# Designing a helical minibinder against a ribonuclease P protein

The binding site on the ribonuclease P protein component from Bacteroidia poses a mixed chemical problem. Exposed hydrophobic side chains lie among lysines and arginines, so a binder must cover a greasy surface while accommodating the positive charge around it.

Target sequence: MIQIRHTFPPEERLKGVREISGLFTAGQSFLVYPVKVVWMLTDSHQTVPVRAAFSVSKKNFKKAVHRNLLKRRMKEAYRLQKHQLVMAAGEKKMICMFVYIAKEELPYPVIEKSLITATSRLGRNLKQATLK

Starting binder, 85 residues: SPSDREFEYLVRIYEEKESYFSEDEIDTIEEVFIEILFIMSQIRHLEKQIKNADPEDREKLEKLKDKLYKELESLLKELRSLLEN

In the starting design, binder helix 2 runs from the target's I20, F24 and M97 to its S57–K59 loop and basic R67 and K71. Helix 1 faces target V17 and R18, and helix 3 flanks the loop. All structures here are computed, and the effects on binding are estimated from those models rather than measured. Each variant is made from the running best and compared with it.

## 1. Along helix 2

Once E30->D/F33->L/E35->Q/L37->F is made, the predicted interaction with the target is severely undermined. Binder L33 still touches target V17, and the larger F37 reaches it too. Q35 hydrogen-bonds to the loop backbone but gives up the charge of E35 and its bond to target S57. The contacts change too little to explain so large a loss, and the starting design stays.

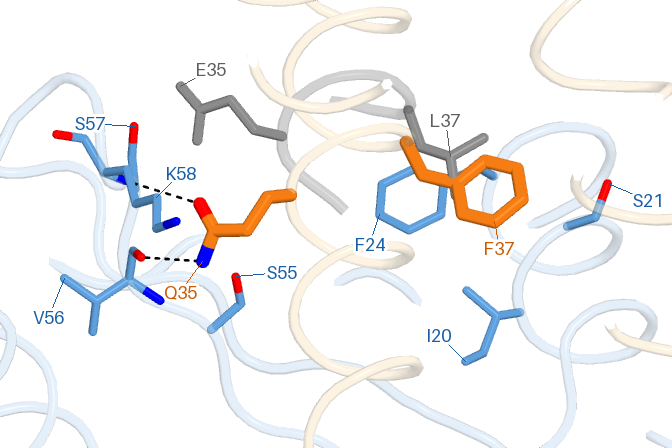
L37->F and E35->Q beside target I20, S21, F24 and V56–K58, with old side chains gray, new ones orange and target residues blue. Only one of the repeated predictions is pictured each time, with dashes for its possible hydrogen bonds; the text follows the consensus of the predictions, so the two can differ.

## 2. Facing the loop lysines

The binder with V32->T/E71->D should bind the target more avidly than the running best. Threonine is about the size of valine, but its hydroxyl turns simple packing against target K58 into a hydrogen bond. The shorter D71 keeps the salt bridge to target K59 while losing its packing there. The new bond may explain the gain, though neither swap is tested alone, and both are carried forward.

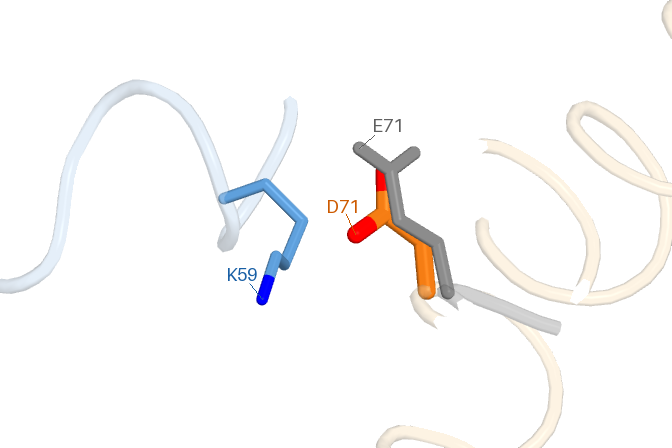
E71->D beside target K59.

## 3. Both ends of helix 2, and position 12

R12->K/D27->Y/I34->N/H45->E is a predicted gain for binding. Binder Y27 rests on target N68 and hydrogen-bonds to it and to K71, where aspartate only grazed target K15. E45 adds a salt bridge to target K36, and K12 may ease the repulsion between R12 and target R18. N34 keeps contact with target M97 but loses I20, so it may be merely tolerated. All four swaps enter the running best.

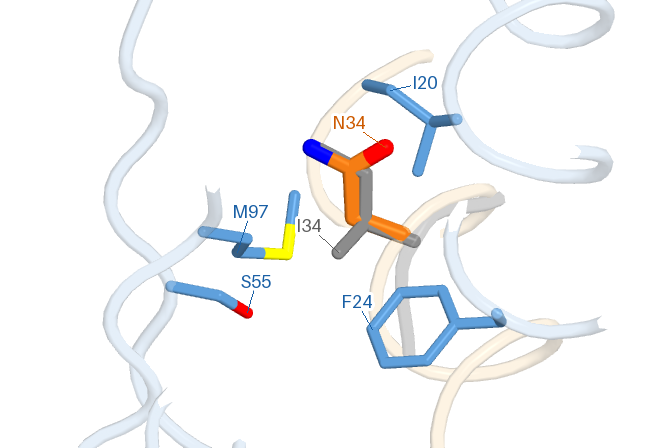
I34->N among target I20, F24, S55 and M97.

## 4. Positions 35 and 61

Once E35->D/L61->W is made, the modelled interaction is preserved roughly as in the running best. Binder D35 loses the hydrogen bond to target S57 but still packs there and bonds to the K58 backbone, which appears sufficient. Position 61 makes no lasting target contact with either side chain. Neither swap is kept.

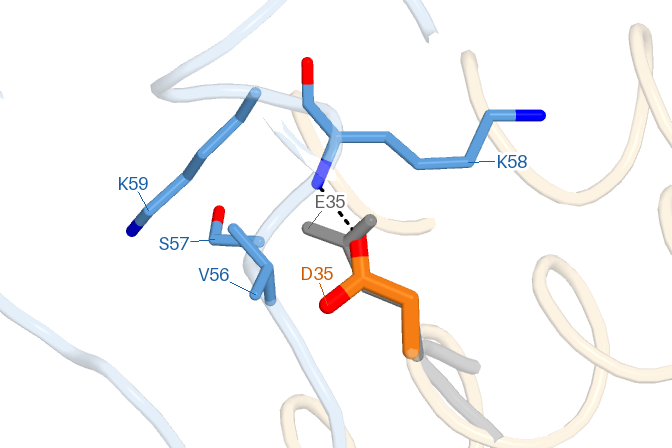
E35->D against target V56–K59.

## 5. Three glutamates and a phenylalanine

The binder with E15->S/E31->D/F33->L/E45->N should bind far less avidly than the running best. Binder S15 and N45 forfeit salt bridges to target R18 and K36, and L33 leaves target V17. D31 keeps its charge pairing but no longer packs against target R67. The binder shifts, losing its E8 salt bridge and Y27 hydrogen bonds, and new bridges to target K15 and R72 apparently cannot compensate.

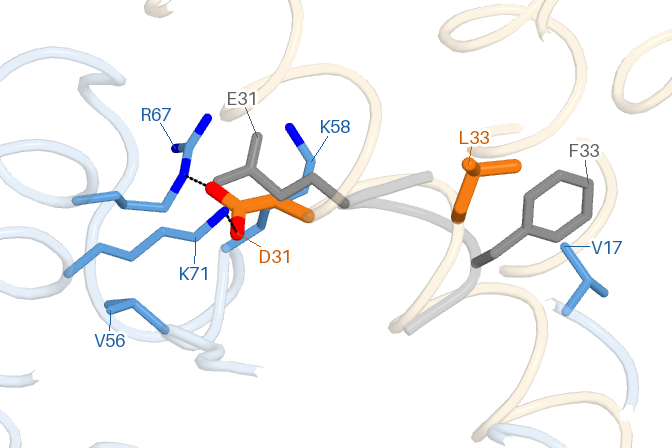
E31->D and F33->L with target V17, K58, R67 and K71.

## 6. Helix 1 acids and the middle of helix 2

E8->F/E15->L/L37->I/F38->Q is a large predicted loss for binding. No reliable complex emerges, so only the old contacts offer clues. The swaps remove the acids paired with target R18, alter the leucine lying on target I20, S21 and F24, and replace the ring covering target F24 and V99 with an amide. Charge pairing and hydrophobic cover probably both suffer.

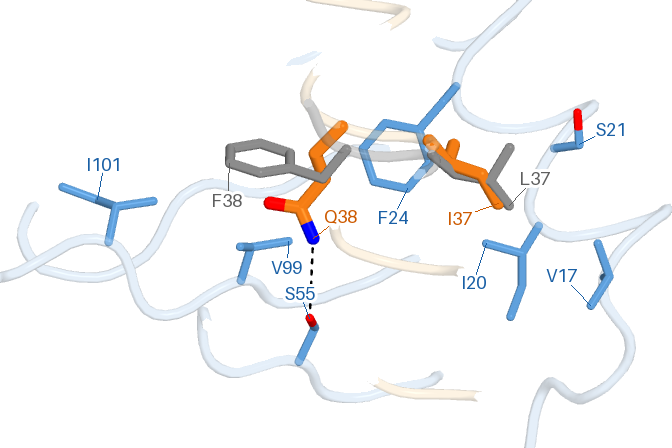
L37->I and F38->Q near target I20, S21, F24 and V99.

## 7. The first half of helix 2

Once Y27->T/E31->Y/F33->V/E35->Y is made, the predicted interaction is badly undermined, and the binder's placement becomes uncertain. Tyrosines cannot supply the negative charge that binder E31 and E35 bring to target R67, K71 and the loop. T27 and V33 may also be too short to reach target N68 and V17, respectively.

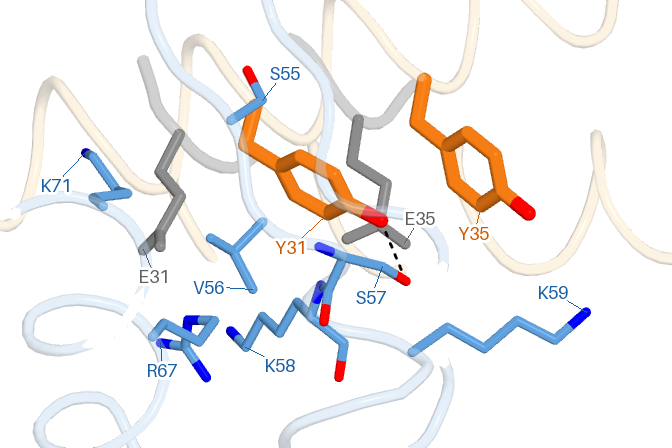
E31->Y and E35->Y near target S57, K58, R67 and K71.

## 8. Positions 8, 11, 34 and 38

The binder with E8->W/V11->D/N34->T/F38->W should bind much less avidly than the running best. Binder T34 and W38 keep the partners of their predecessors, so the visible changes lie in helix 1. D11 trades packing on target V17 for a salt bridge to R18, while W8 and the unchanged E15 no longer pair with that arginine. Relocating the acid seems a poor exchange, although the bulk of W38 could also matter.

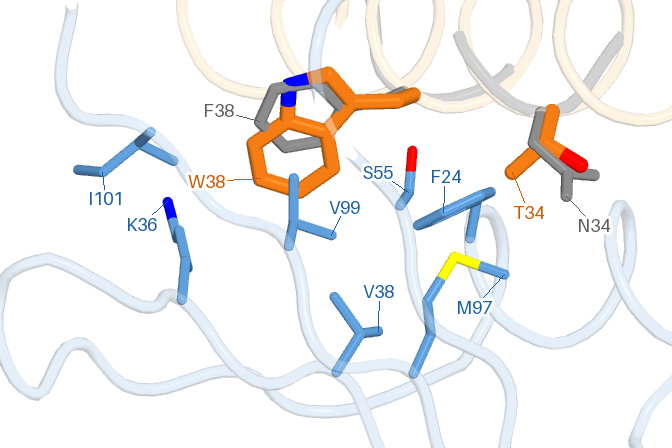
F38->W and N34->T near target F24, K36, M97 and V99.

## 9. Positions 41 and 78

S41->A/E78->S is a predicted loss for binding, though a more moderate one. Binder A41 touches target F24 as serine did, but S78 gives up the salt bridge to target K58. The bridge from binder E45 to target K36 also disappears. Weaker charge pairing is the likely cause.

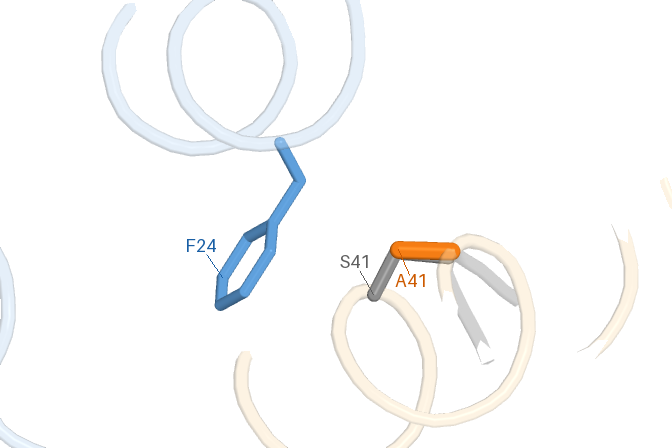
S41->A beside target F24.

## 10. Positions 7, 11, 31 and 38

Once F7->V/V11->E/E31->Q/F38->Q is made, the modelled interaction is greatly undermined, with no dependable binding geometry. Glutamine has the reach of binder E31 but no charge for target R67 and K71. The other swaps shrink or polarize side chains that covered target V17, F24 and V99, so the neutral Q31 cannot be blamed alone.

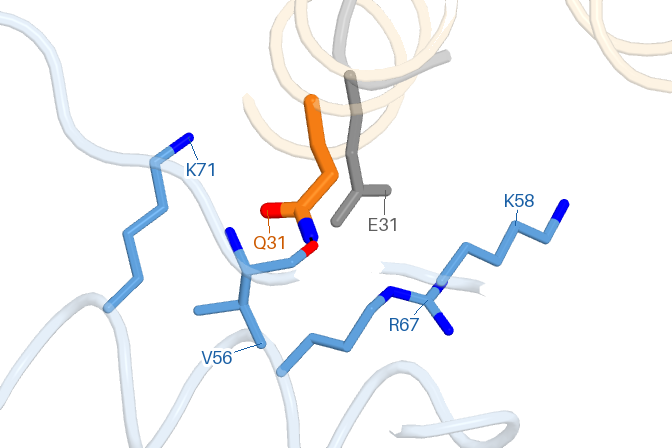
E31->Q near target K58, R67 and K71.

## 11. Positions 15 and 31

The binder with E15->Q/E31->F should bind far less avidly than the running best. Its position on the target is unresolved. Binder E15 paired with target R18 and E31 with target R67 and K71, and neither an amide nor a phenyl ring can form those salt bridges. With nothing else changed, at least one of these glutamates appears very important.

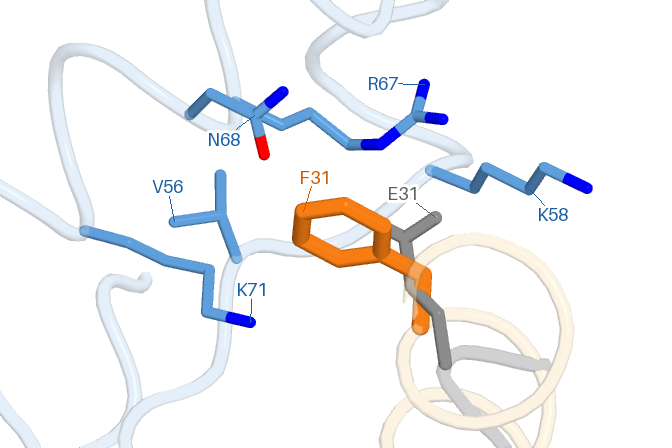
E31->F near target K58, R67, N68 and K71.

## 12. Across all three helices

E8->D/V11->S/F38->N/E78->R is a heavy predicted loss for binding. The model finds no convincing arrangement. Binder S11 and N38 offer small polar groups where hydrophobic ones met target V17, F24 and V99, and D8 has less reach toward target R18. R78 reverses the charge facing target K58, plausibly turning attraction into repulsion.

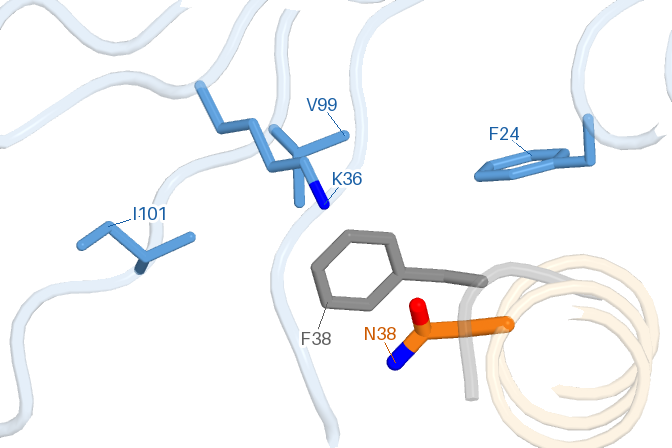
F38->N near target F24, K36, V99 and I101.

## 13. Positions 12, 15, 31 and 35

Once K12->R/E15->Q/E31->H/E35->I is made, the predicted interaction is sharply undermined, and the complex is poorly defined. The binder loses acids facing target R18, R67 and the loop, while arginine returns beside target R18. I35 also has no side-chain acceptor for the target K58 backbone. The combination probably matches this basic surface poorly.

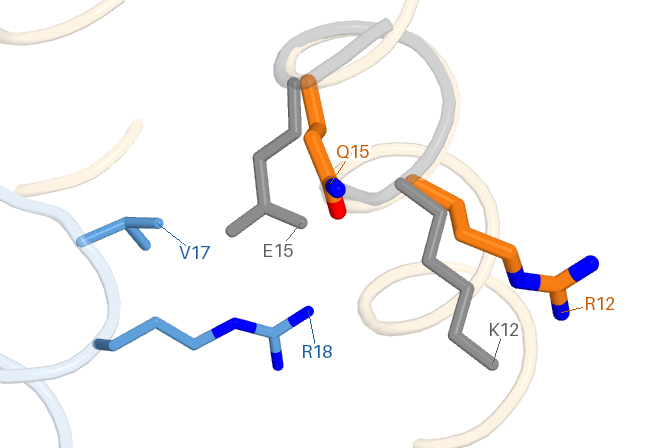
E15->Q and K12->R near target V17 and R18, with the variant laid onto the earlier design's pose.

## 14. Positions 15, 41, 44 and 71

The binder with E15->K/S41->D/R44->M/D71->V should bind much less avidly than the running best. No trustworthy pose is obtained. Binder K15 would set like charge against target R18, and V71 cannot form the salt bridge to target K59. Near target F24, D41 would put a charge beside the ring, and M44 lacks the group with which arginine bonded to the backbone. Any of these could contribute.

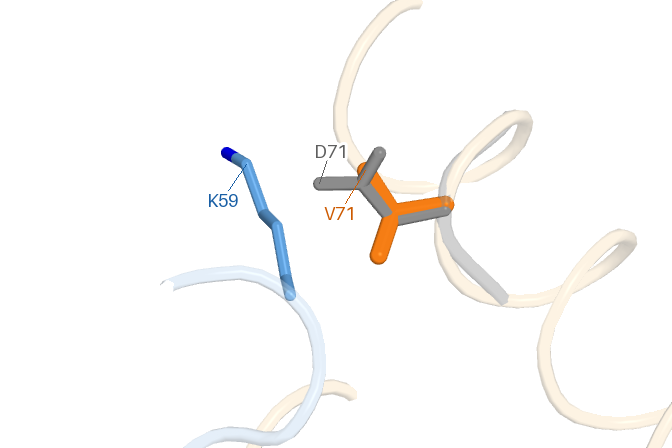
D71->V beside target K59, with the variant laid onto the earlier design's pose.

## 15. Positions 7 and 35

F7->Y/E35->D is predicted to be about binding-neutral. Binder Y7 only brushes target V17 and S21, but Y14 now packs against V17 and V11 against target R18, perhaps making up the difference. D35 again holds the target K58 backbone without the bond to S57, supporting the view that either acid serves here. The running best is unchanged.

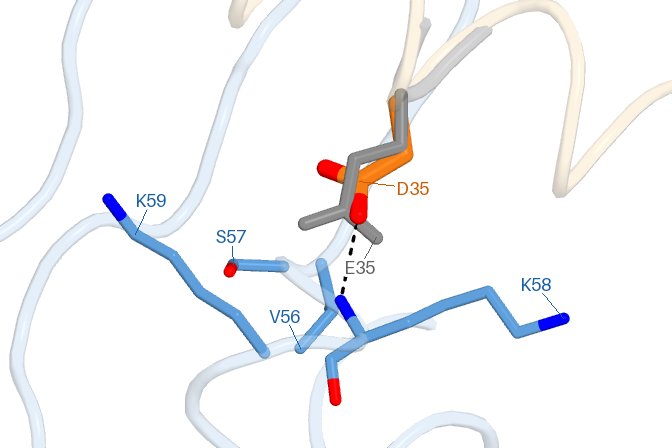
E35->D alongside target V56–K59.

## 16. Positions 7, 31, 41 and 71

Once F7->Y/E31->D/S41->R/D71->E is made, the modelled interaction is strongly undermined. Binder R41 gains hydrogen bonds to target S29 and the F24 and G27 backbone, E71 retains the bridge to target K59, and Y7 sits as in variant 15. As in variant 5, however, D31 stops packing against target R67, and binder Y27 loses its bonds to target N68 and K71. The recurrence suggests that the length of E31 matters, although R41 may carry its own cost.

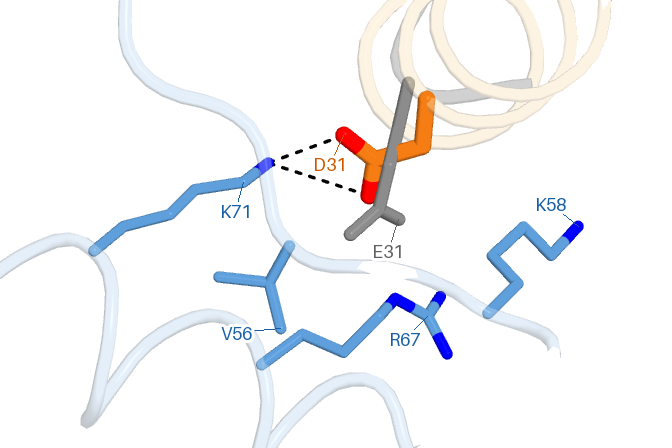
E31->D near target K58, R67 and K71.

## 17. Shorter side chains on helix 2

The binder with E31->D/L37->V/F38->L/R44->L should bind far less avidly than the running best. Its docking is too uncertain to assign contacts. Binder V37 and L38 remain hydrophobic but probably cover less of target I20, F24 and V99. L44 cannot replace arginine's bond to the target F24 backbone, and D31 again shortens the acid facing target R67.

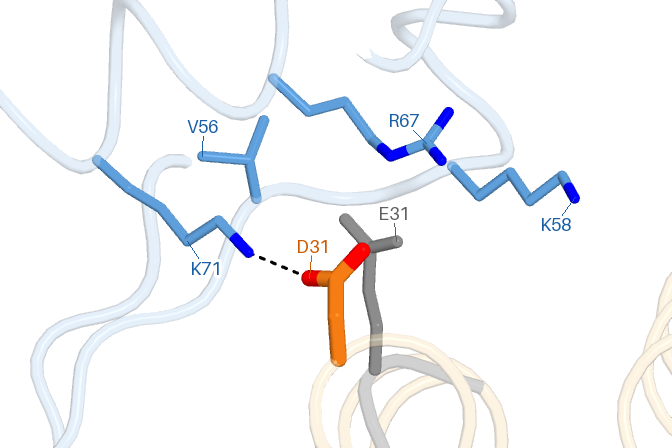
E31->D with target V56, K58, R67 and K71.

## The resulting design

The overall best is variant 3, which carries R12->K/D27->Y/V32->T/I34->N/H45->E/E71->D. It is predicted to bind far better than the starting design, through a confidently modelled interface.

Final sequence: SPSDREFEYLVKIYEEKESYFSEDEIYTIEETFNEILFIMSQIRELEKQIKNADPEDREKLEKLKDKLYKDLESLLKELRSLLEN

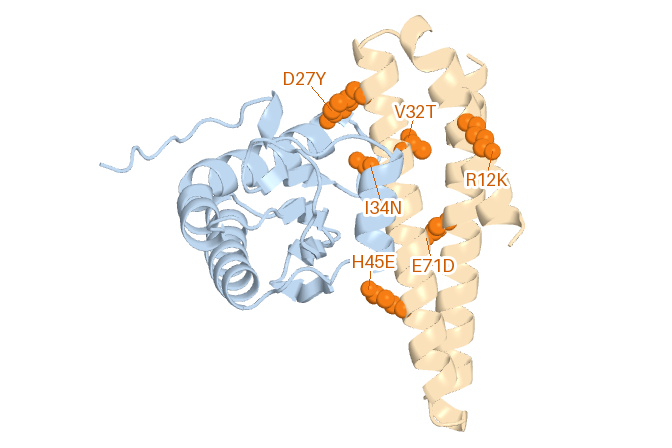
The whole final complex, with the target pale blue, the binder pale orange and side chains that differ from the start as orange spheres.

## What the target asks of a binder

The predictions favor a hydrophobic center bordered by acids. Binder L37 and F38 cover the patch around target I20, F24 and V99, while F7, V11 and F33 gather around target V17. Every variant altering position 37 or 38 fares poorly, even with hydrophobic replacements, although other swaps always accompany them.

Among the acids, the case is strongest for glutamate at binder positions 15 and 31, facing target R18 and the R67/K71 pair. Binder E8, E45, D71 and E78 extend the pairing to target R18, K36, K59 and K58, respectively, and position 35 accepts either acid at the loop backbone. The favored design also has hydrogen-bonding side chains at binder positions 27 (tyrosine), 32 (threonine) and 44 (arginine).

The models argue against neutralizing or reversing the acids, shortening E31, or making the hydrophobic center smaller or more polar. New contacts elsewhere do not rescue the predicted binding of variants that disturb these positions.